Substitutions in an antibody Fv against a glutaredoxin domain-containing protein

The target is a glutaredoxin domain-containing protein from Chloroflexota.

Target sequence: MDRELVMYVRDSYCPGVALARDLLTRYQIPYREVSIDSDPANADRLKAWTHGYSVPTLILAHPGADTPYTDFLPRPTDRSIKGYDRGPMITEPNNRDLENWLHKNGFLDKPYSR

Starting Fv, numbered sequentially along each chain: VH: QVQLQQSGPRLVRPSQTLSLTCAISGDSVSNGWASWSWIRQSPSRGLEWLGRTFYVQKWTNYYAVSVKSRITVNPDTSRNQFTLQLNSVTPEDTALYYCARLARIRAGIFTFDYWGQGTLVTVSS VL: QSALTQPASVSGSPGQSITISCTGTSSDLGDDAYVSWYQQHPDKAPKVLLYDVDKRPSGVSSRFSGSKSGNTASLTISGLQAEDQADYHCSSMPDPTRVVFGGGTKLTVL

Computed backbone of the complex, before any changes:
């Protein structure tokens, strides 16, 4: 694979992270976690990208990288960042947004029905 | 080239545990793009999927409802193999048992692309 | 009881086309289910013929084709040959937690 799925998380419990983990496991989508609590650089990147510490934030990266593999859209000014498709990045998606983003980016061919 | 080699006893007494091993070459049991399944075949029921194990951040198991109270599928990363344990067997568990790789062919598309040679297990006194 | 229903047997003559059906409930074979077909010769393990309804792996003849409408999937074999005499199994993966199979169909080439 020329791209790696990376999820920015916190060490403490977050319902959004738990839902994303369940979805990625259920669809058997390999990914790597990056904790903003264990390395200040991770927190700094997330703050730059989201103007907060919003988890989960998922990116598509070159293998081993902690930053997006290509340019991403700026934060929206007229809607919430939650579930907004920024290209190689999406922040705090619900399950439908995450499935659509994964599908668009070739990590899920089509969503399974619940 | 992926190959799956099965081993295990062919005769098991009722109420005992059926145990089979599937050794993998040409792939890793911890390959996150594949999962490792047991399937059995009998004249009366045809092919029957029993369960699978796979690794994404942790090991996950899904088991067929018909056997989930009795089945365990265990990966062994050090030997690059996975096992089937089916507890409390009865003569109705007599079947030809296969291990198989459920592989991701394309994003979100899975199929059983490699199968073991099969092990006929008889459950009888 | 198999979750998916296939005819127990079908037959055809060399050169003809035949179709094997695979029917299930909407939960087992509905719009979101991934369907595969497997060929099994006597005393051998099954081999995948089709995945995702109609896709052929490398090395599988274009004589094998598939379709799905509603809760029924179909395998069509055109230009029947003697080596096509085998058992054929359909399978569905309706969601990531389960895989179901049909009862199998014995194809006889007369």
């Amino acid at each position: 694979m020329d791209r790696e799925l990376v999820m920015y998380v916190r060490d403490s419990y977050c319902p959004g992270v738990a839902l994303a983990r369940d979805l990625l496991t259920r669809y058997q989508i390999p990914y790597r976690e990056v904790s903003i609590d264990s390395d200040p650089a991770n927190a700094d990147r997330l703050k730059a990208w989201t103007h907060g510490y919003s988890v989960p934030t998922l990116i598509l990266a070159h293998p081993g990288a902690d930053t997006p593999y290509t340019d991403f859209l700026p934060r929206p000014t007229d809607r919430s960042i939650k579930g907004y498709d920024r290209g190689p990045m999406i922040t705090e998606p619900n399950n439908r947004d995450l499935e659509n983003w994964l599908h668009k980016n070739g990590f899920l061919d089509k969503p399974y029905s619940r | 080239q992926v190959q799956l080699q099965q081993s295990g006893p062919r005769l098991v007494r009722p109420s005992q545990t059926l145990s089979l091993t599937c050794a993998i070459s040409g792939d890793s049991v911890s390959n996150g793009w594949a999962s490792w399944s047991w399937i059995r075949q009998s004249p009366s029921r045809g092919l029957e999927w029993l369960g699978r194990t796979f690794y994404v951040q942790k090991w996950t198991n899904y088991y067929a409802v018909s056997v989930k109270s009795r089945i365990t599928v265990n990966p062994d990363t050090s030997r690059n193999q996975f096992t089937l344990q089916l507890n409390s067997v009865t003569p109705e568990d007599t079947a030809l048992y296969y291990c198989a790789r459920l592989a991701r062919i394309r994003a979100g598309i899975f199929t059983f692309d490699y199968w073991g040679q099969g092990t006929l297990v008889t459950v009888s006194s | 009881q198999s979750a998916l229903t296939q005819p127990a047997s079908v037959s055809g003559s060399p050169g003809q086309s035949i179709t094997i059906s695979c029917t299930g409930t909407s939960s087992d074979l509905g719009d979101d289910a991934y369907v595969s077909w497997y060929q099994q010769h006597p005393d051998k393990a099954p081999k995948v013929l089709l995945y995702d309804v109609d896709k052929r792996p490398s090395g599988v003849s274009s004589r094998f084709s598939g379709s799905k409408s509603g809760n029924t999937a179909s395998l069509t074999i055109s230009g029947l040959q003697a080596e096509d005499q085998a058992d054929y199994h359909c399978s569905s993966m309706p969601d990531p937690t389960r895989v179901v199979f049909g009862g199998g169909t014995k194809l006889t080439v007369l």

Every structure and binding effect described here is a computational prediction, not a measurement.

Variant 1. The predicted outcome of heavy Trp33Ile + heavy Ser35Glu + heavy Ile109Asn + light Pro96Trp for target engagement is a large loss. In the parent, heavy Trp33 rests on target Pro30, heavy Ile109 on target Asp109, and light Pro96 on target Arg26, Tyr27 and Tyr112. The variant cannot be placed reliably, so its new contacts are unknown.

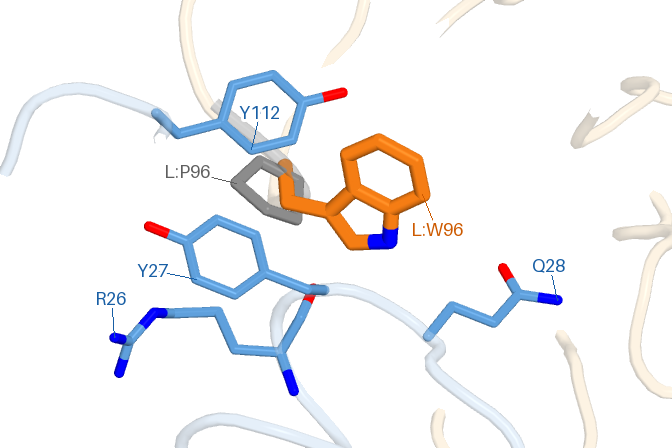
Light Pro96Trp overlaid on the parent's pose, with the old side chain gray, the new one orange, and target Arg26, Tyr27, Gln28 and Tyr112 blue. Dashes in these pictures mark polar contacts in a single prediction; the discussion ignores those that don't recur across predictions.

Variant 2. With heavy Ser35Tyr + heavy Thr60Ala + light Asp32Leu + light Pro96Thr, the binder is predicted to bind far less tightly. Besides the proline's contacts, it risks heavy Thr60's packing against target Thr25 and light Asp32's hydrogen bond to target Ser113. No dependable structure shows which matters.

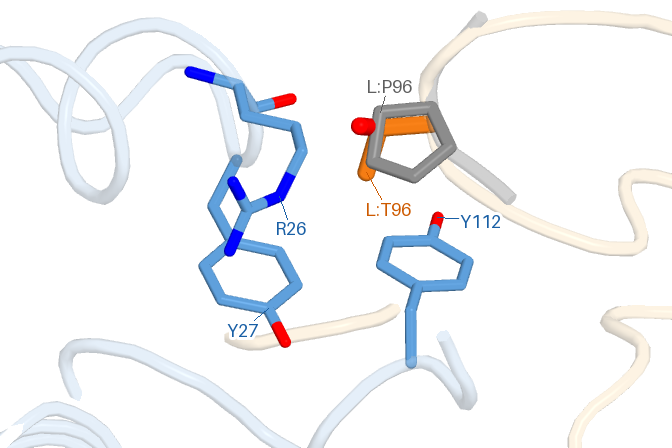
Light Pro96Thr overlaid on the parent's pose, with target Arg26, Tyr27 and Tyr112.

Variant 3. Heavy Ser35Asp + heavy Phe110Asn renders the modelled binder much less sticky toward the target. Both parent residues meet target Gln28, the serine only faintly. The new pose is uncertain, but losing an aromatic surface or partly burying a charge could be costly.

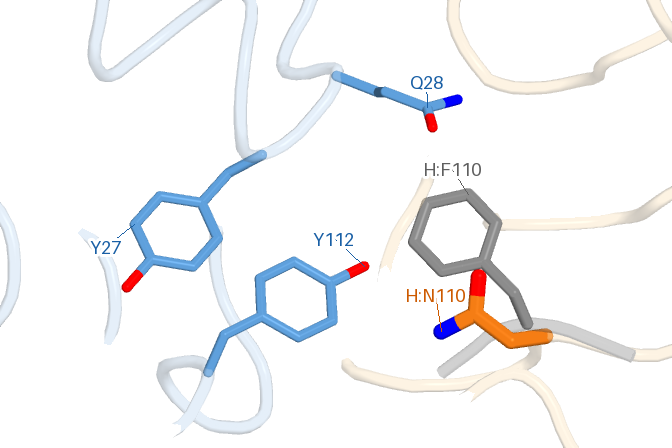
Heavy Phe110Asn with target Tyr27, Gln28 and Tyr112.

Variant 4. The computed outcome of heavy Ser35Ala + heavy Ala107Ser + heavy Thr111Pro + light Pro96Ile for engagement is a loss. The parent's heavy Ala107 touches target Leu108 and pairs backbones with target Asp109. Adding one proline and removing another may reshape both CDR3 loops, though no trustworthy pose confirms this.

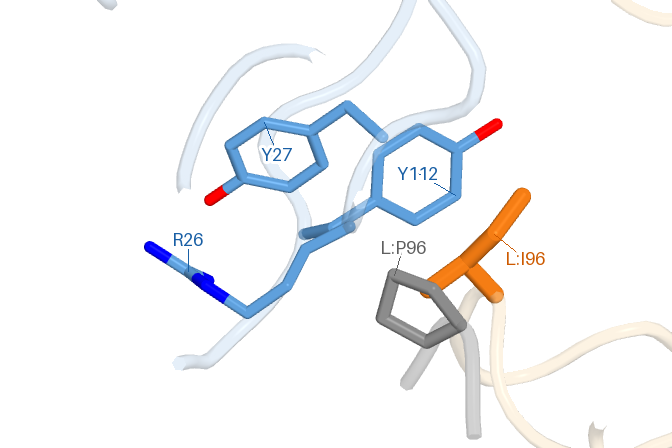
Light Pro96Ile with target Arg26, Tyr27 and Tyr112.

Variant 5. With heavy Ala107Thr + heavy Gly108Arg, the binder is expected to bind about as tightly. The threonine lies along target Gly106 to Asp109 and hydrogen-bonds to Asp109, while the arginine only grazes the target. Heavy Arg106 loses its salt bridge to that aspartate and heavy Ile109 its packing there, perhaps offsetting the gains. The starting design remains the parent.

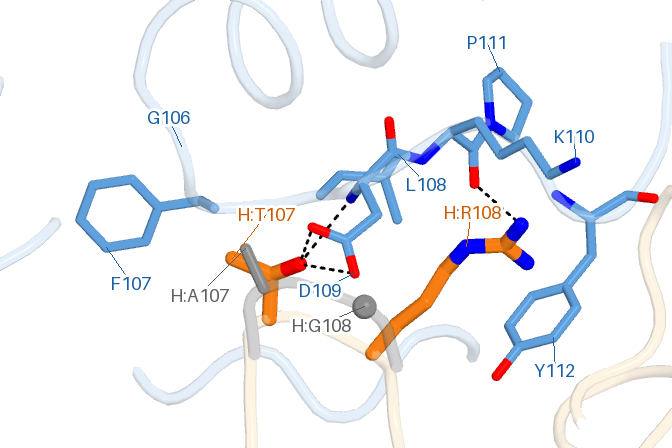
Heavy Ala107Thr + heavy Gly108Arg with target Gly106 through Tyr112.

Variant 6. Heavy Gly108Thr + light Met93Gln renders the modelled binder stickier. Where glycine hardly reached the target, the threonine packs against target Ile29 and Leu108 and hydrogen-bonds with Asp109, although heavy Ala107 loses its backbone pairing. Light residue 93 still only brushes target Tyr112, so the threonine is the likelier cause, though it is not tested alone. This variant becomes the parent.

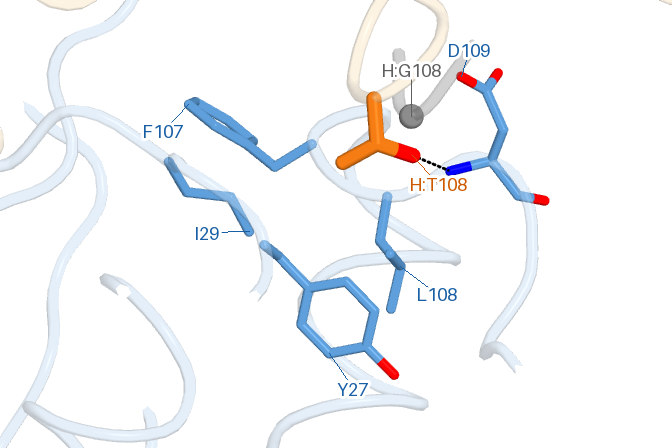
Heavy Gly108Thr with target Ile29, Leu108 and Asp109.

Variant 7. The predicted outcome of heavy Ser35Thr + light Ala33Ser for engagement is a loss. Neither position has much target contact before or after. Elsewhere, heavy Arg52 loses its hydrogen bond to target Gln28, and light Asp32 its hold on target Tyr112 and Ser113, which suggests an indirect effect.

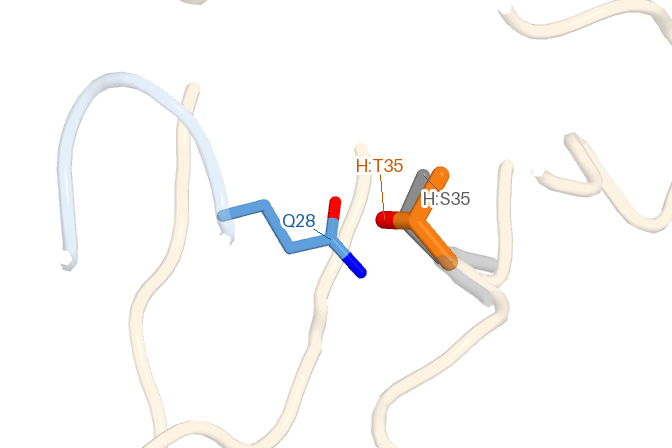
Heavy Ser35Thr with target Gln28.

Variant 8. With heavy Gly32Trp + heavy Phe54His, the binder is predicted to bind far less tightly. In the parent, the glycine backbone hydrogen-bonds to target Gln28, and the phenylalanine covers target Thr25 and Gln28. Tryptophan may be too bulky or histidine too polar, but the variant's placement is too uncertain to tell.

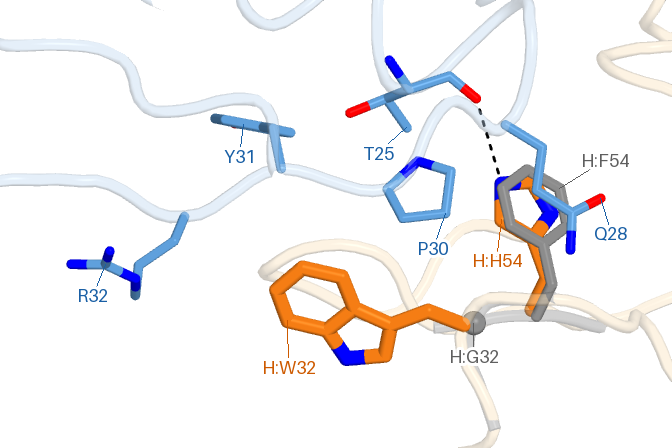
Heavy Gly32Trp + heavy Phe54His with target Thr25, Gln28 and Pro30.

Variant 9. Heavy Gly32Lys + heavy Ser35Gly + heavy Gln57Lys + heavy Thr108Val renders the modelled binder much less sticky. Valine has threonine's shape without its hydroxyl, and it still touches target Leu108 but loses the hydrogen bonds with target Asp109. Heavy residue 57 also loses its bond to the backbone of target Tyr31. These polar losses plausibly outweigh heavy Lys32's new contact with target Pro30.

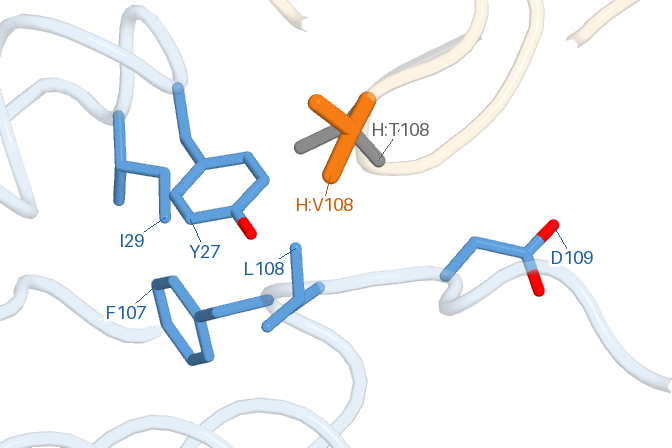
Heavy Thr108Val with target Tyr27, Ile29, Leu108 and Asp109.

Variant 10. The computed outcome of heavy Ala34Val + heavy Phe54Leu + light Asp31Ser + light Pro94Asn for engagement is essentially no change. Heavy Val34 keeps the backbone bond to target Gln28, and both light positions are peripheral. Heavy Leu54 holds target Gln28 but releases Thr25, which heavy Val56 picks up, possibly compensating. The parent stays.

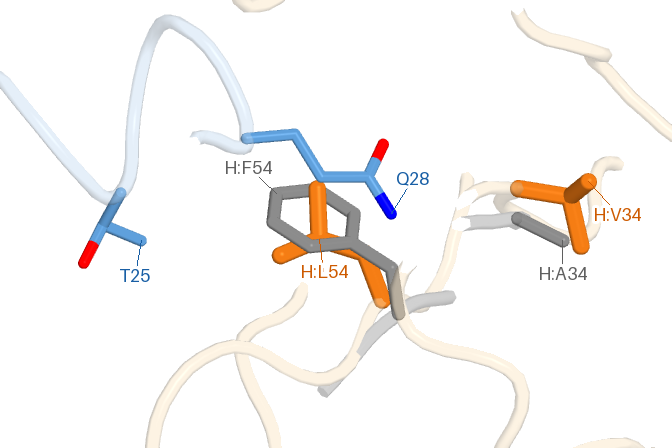
Heavy Phe54Leu + heavy Ala34Val with target Thr25 and Gln28.

Variant 11. With heavy Ser35Ala + heavy Arg106Gly + heavy Thr108Arg + heavy Ile109Phe, the binder is expected to bind far less tightly. Target Asp109 loses its salt bridge to heavy residue 106 and its hydrogen bonds with heavy residues 108 and 109. The new arginine merely leans against it, so a nearby positive charge seems a poor replacement for that network.

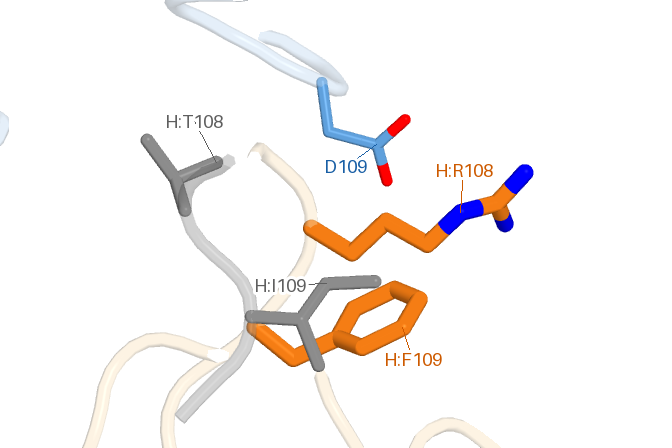
Heavy Thr108Arg + heavy Ile109Phe with target Asp109, the parent overlaid on the variant's pose.

Variant 12. Heavy Trp33Phe + light Pro96Trp renders the modelled binder less sticky. The phenylalanine still meets target Pro30, but the new tryptophan keeps only target Tyr27, giving up Arg26 and Tyr112. Heavy Phe54 and Thr60 also leave target Thr25, suggesting that the larger ring may shift the fit.

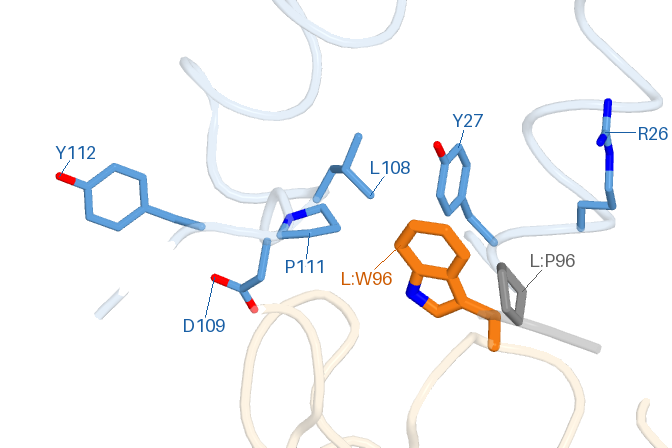
Light Pro96Trp with target Arg26, Tyr27 and Tyr112.

Variant 13. The predicted outcome of heavy Ala34Val + light Val99Trp for engagement is an improvement. Direct contacts do not explain it: heavy residue 34 keeps its backbone bond to target Gln28, and light residue 99 has no lasting target contact. Heavy Ala107 and Thr108 gain hydrogen bonds to target Asp109 while light-chain packing against target Tyr112 recedes, so the loops may settle differently. Both substitutions carry forward.

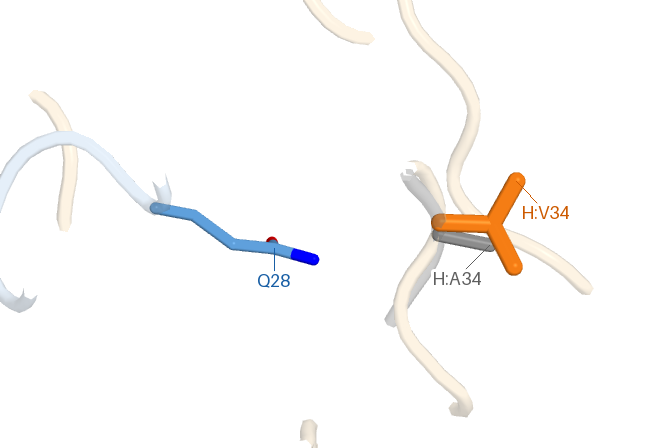
Heavy Ala34Val with target Gln28.

Variant 14. With heavy Gly32Val + heavy Leu102Ala, the binder is predicted to bind about as tightly. The new valine retains the backbone bond to target Gln28 and reaches target Pro30, but heavy Val56 lets go of that proline, perhaps an even trade. Heavy residue 102 has no stable target contact in either form. The parent stays.

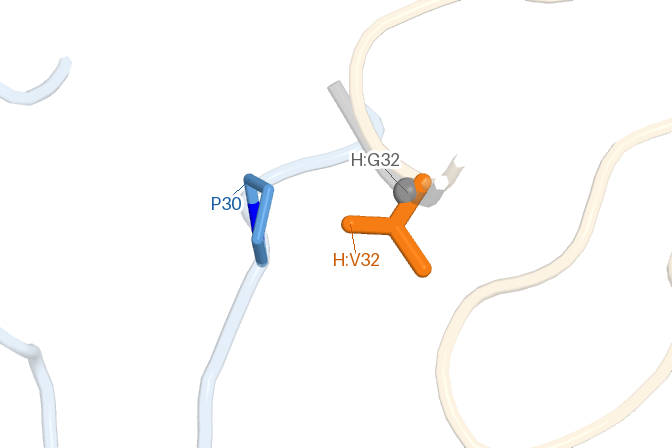
Heavy Gly32Val with target Pro30.

Variant 15. Heavy Trp33Phe + heavy Arg104Asp renders the modelled binder much less sticky. The smaller ring keeps target Pro30 but loses Met1. Arginine donated a hydrogen bond to the backbone of target Gln28, which aspartate's carboxylate cannot do. Either loss may contribute.

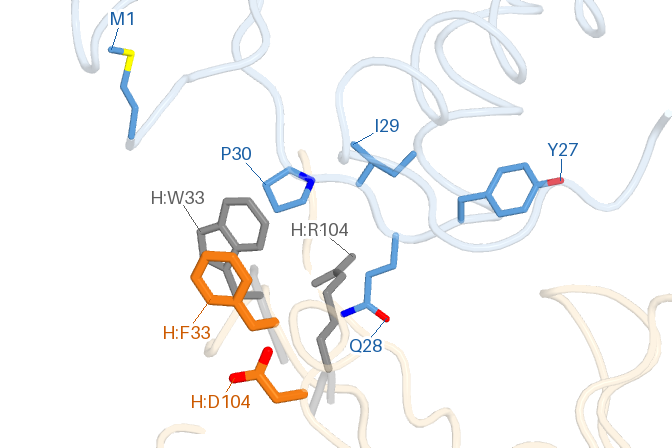
Heavy Trp33Phe + heavy Arg104Asp with target Met1, Gln28 and Pro30.

Variant 16. The computed outcome of heavy Gly32Val + heavy Leu102Ala + heavy Thr111Val + light Asp32Trp for engagement is an improvement. Light residue 32 trades a salt bridge with target Arg114 for packing against target Lys110 and Tyr112 and hydrogen bonds with Lys110 and Pro111. The first two substitutions were neutral in variant 14, so the broad indole ring is a plausible cause, although heavy Val111 could act indirectly. All four carry forward.

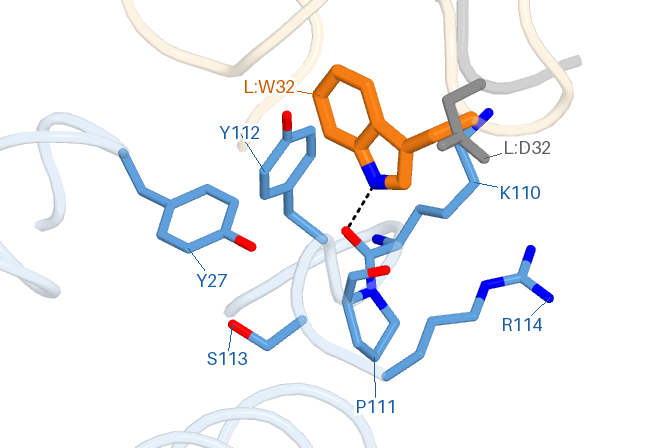
Light Asp32Trp with target Lys110, Pro111, Tyr112 and Arg114.

Variant 16 is the best design overall and is predicted to bind far better than the start. It carries Gly32Val + Ala34Val + Leu102Ala + Gly108Thr + Thr111Val in the heavy chain and Asp32Trp + Met93Gln + Val99Trp in the light chain.

Final sequence: VH: QVQLQQSGPRLVRPSQTLSLTCAISGDSVSNVWVSWSWIRQSPSRGLEWLGRTFYVQKWTNYYAVSVKSRITVNPDTSRNQFTLQLNSVTPEDTALYYCARAARIRATIFVFDYWGQGTLVTVSS VL: QSALTQPASVSGSPGQSITISCTGTSSDLGDWAYVSWYQQHPDKAPKVLLYDVDKRPSGVSSRFSGSKSGNTASLTISGLQAEDQADYHCSSQPDPTRWVFGGGTKLTVL

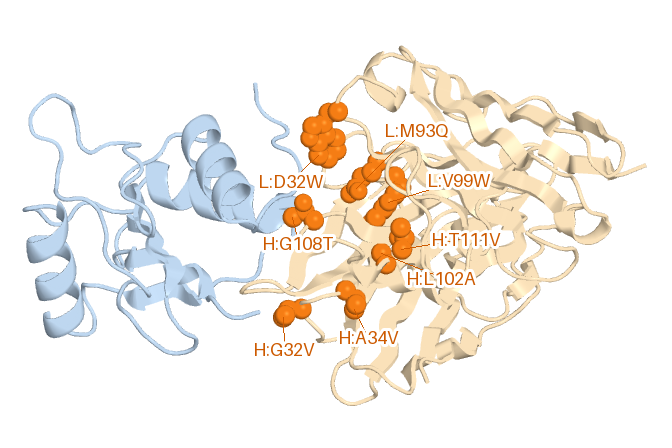
The final complex, with the target pale blue, the binder pale orange, and side chains that differ from the start as orange spheres.

The predictions favor a binder that holds two target stretches, Thr25 to Tyr31 and Phe107 to Tyr112. In the first, target Gln28 takes hydrogen bonds from heavy Arg52, heavy Arg104 and the backbones of heavy residues 32 and 34, while heavy Gln57 bonds to the backbone of target Tyr31. Heavy Trp33, Phe54 and Phe110 supply hydrophobic packing, with leucine apparently tolerated at 54. In the second stretch, the favored residues are a small, hydroxyl-bearing threonine at heavy 108, bonded to target Asp109, and a large aromatic at light 32, against target Lys110 and Tyr112. The compact light Pro96 bridges both stretches.

The predictions disfavor stripping hydrogen bonds from target Gln28 or Asp109. Every variant that replaces heavy Trp33, Ser35 or Thr108, or light Pro96, also fares worse, even though that serine scarcely touches the target. These substitutions always come with others, so each position's importance remains an inference.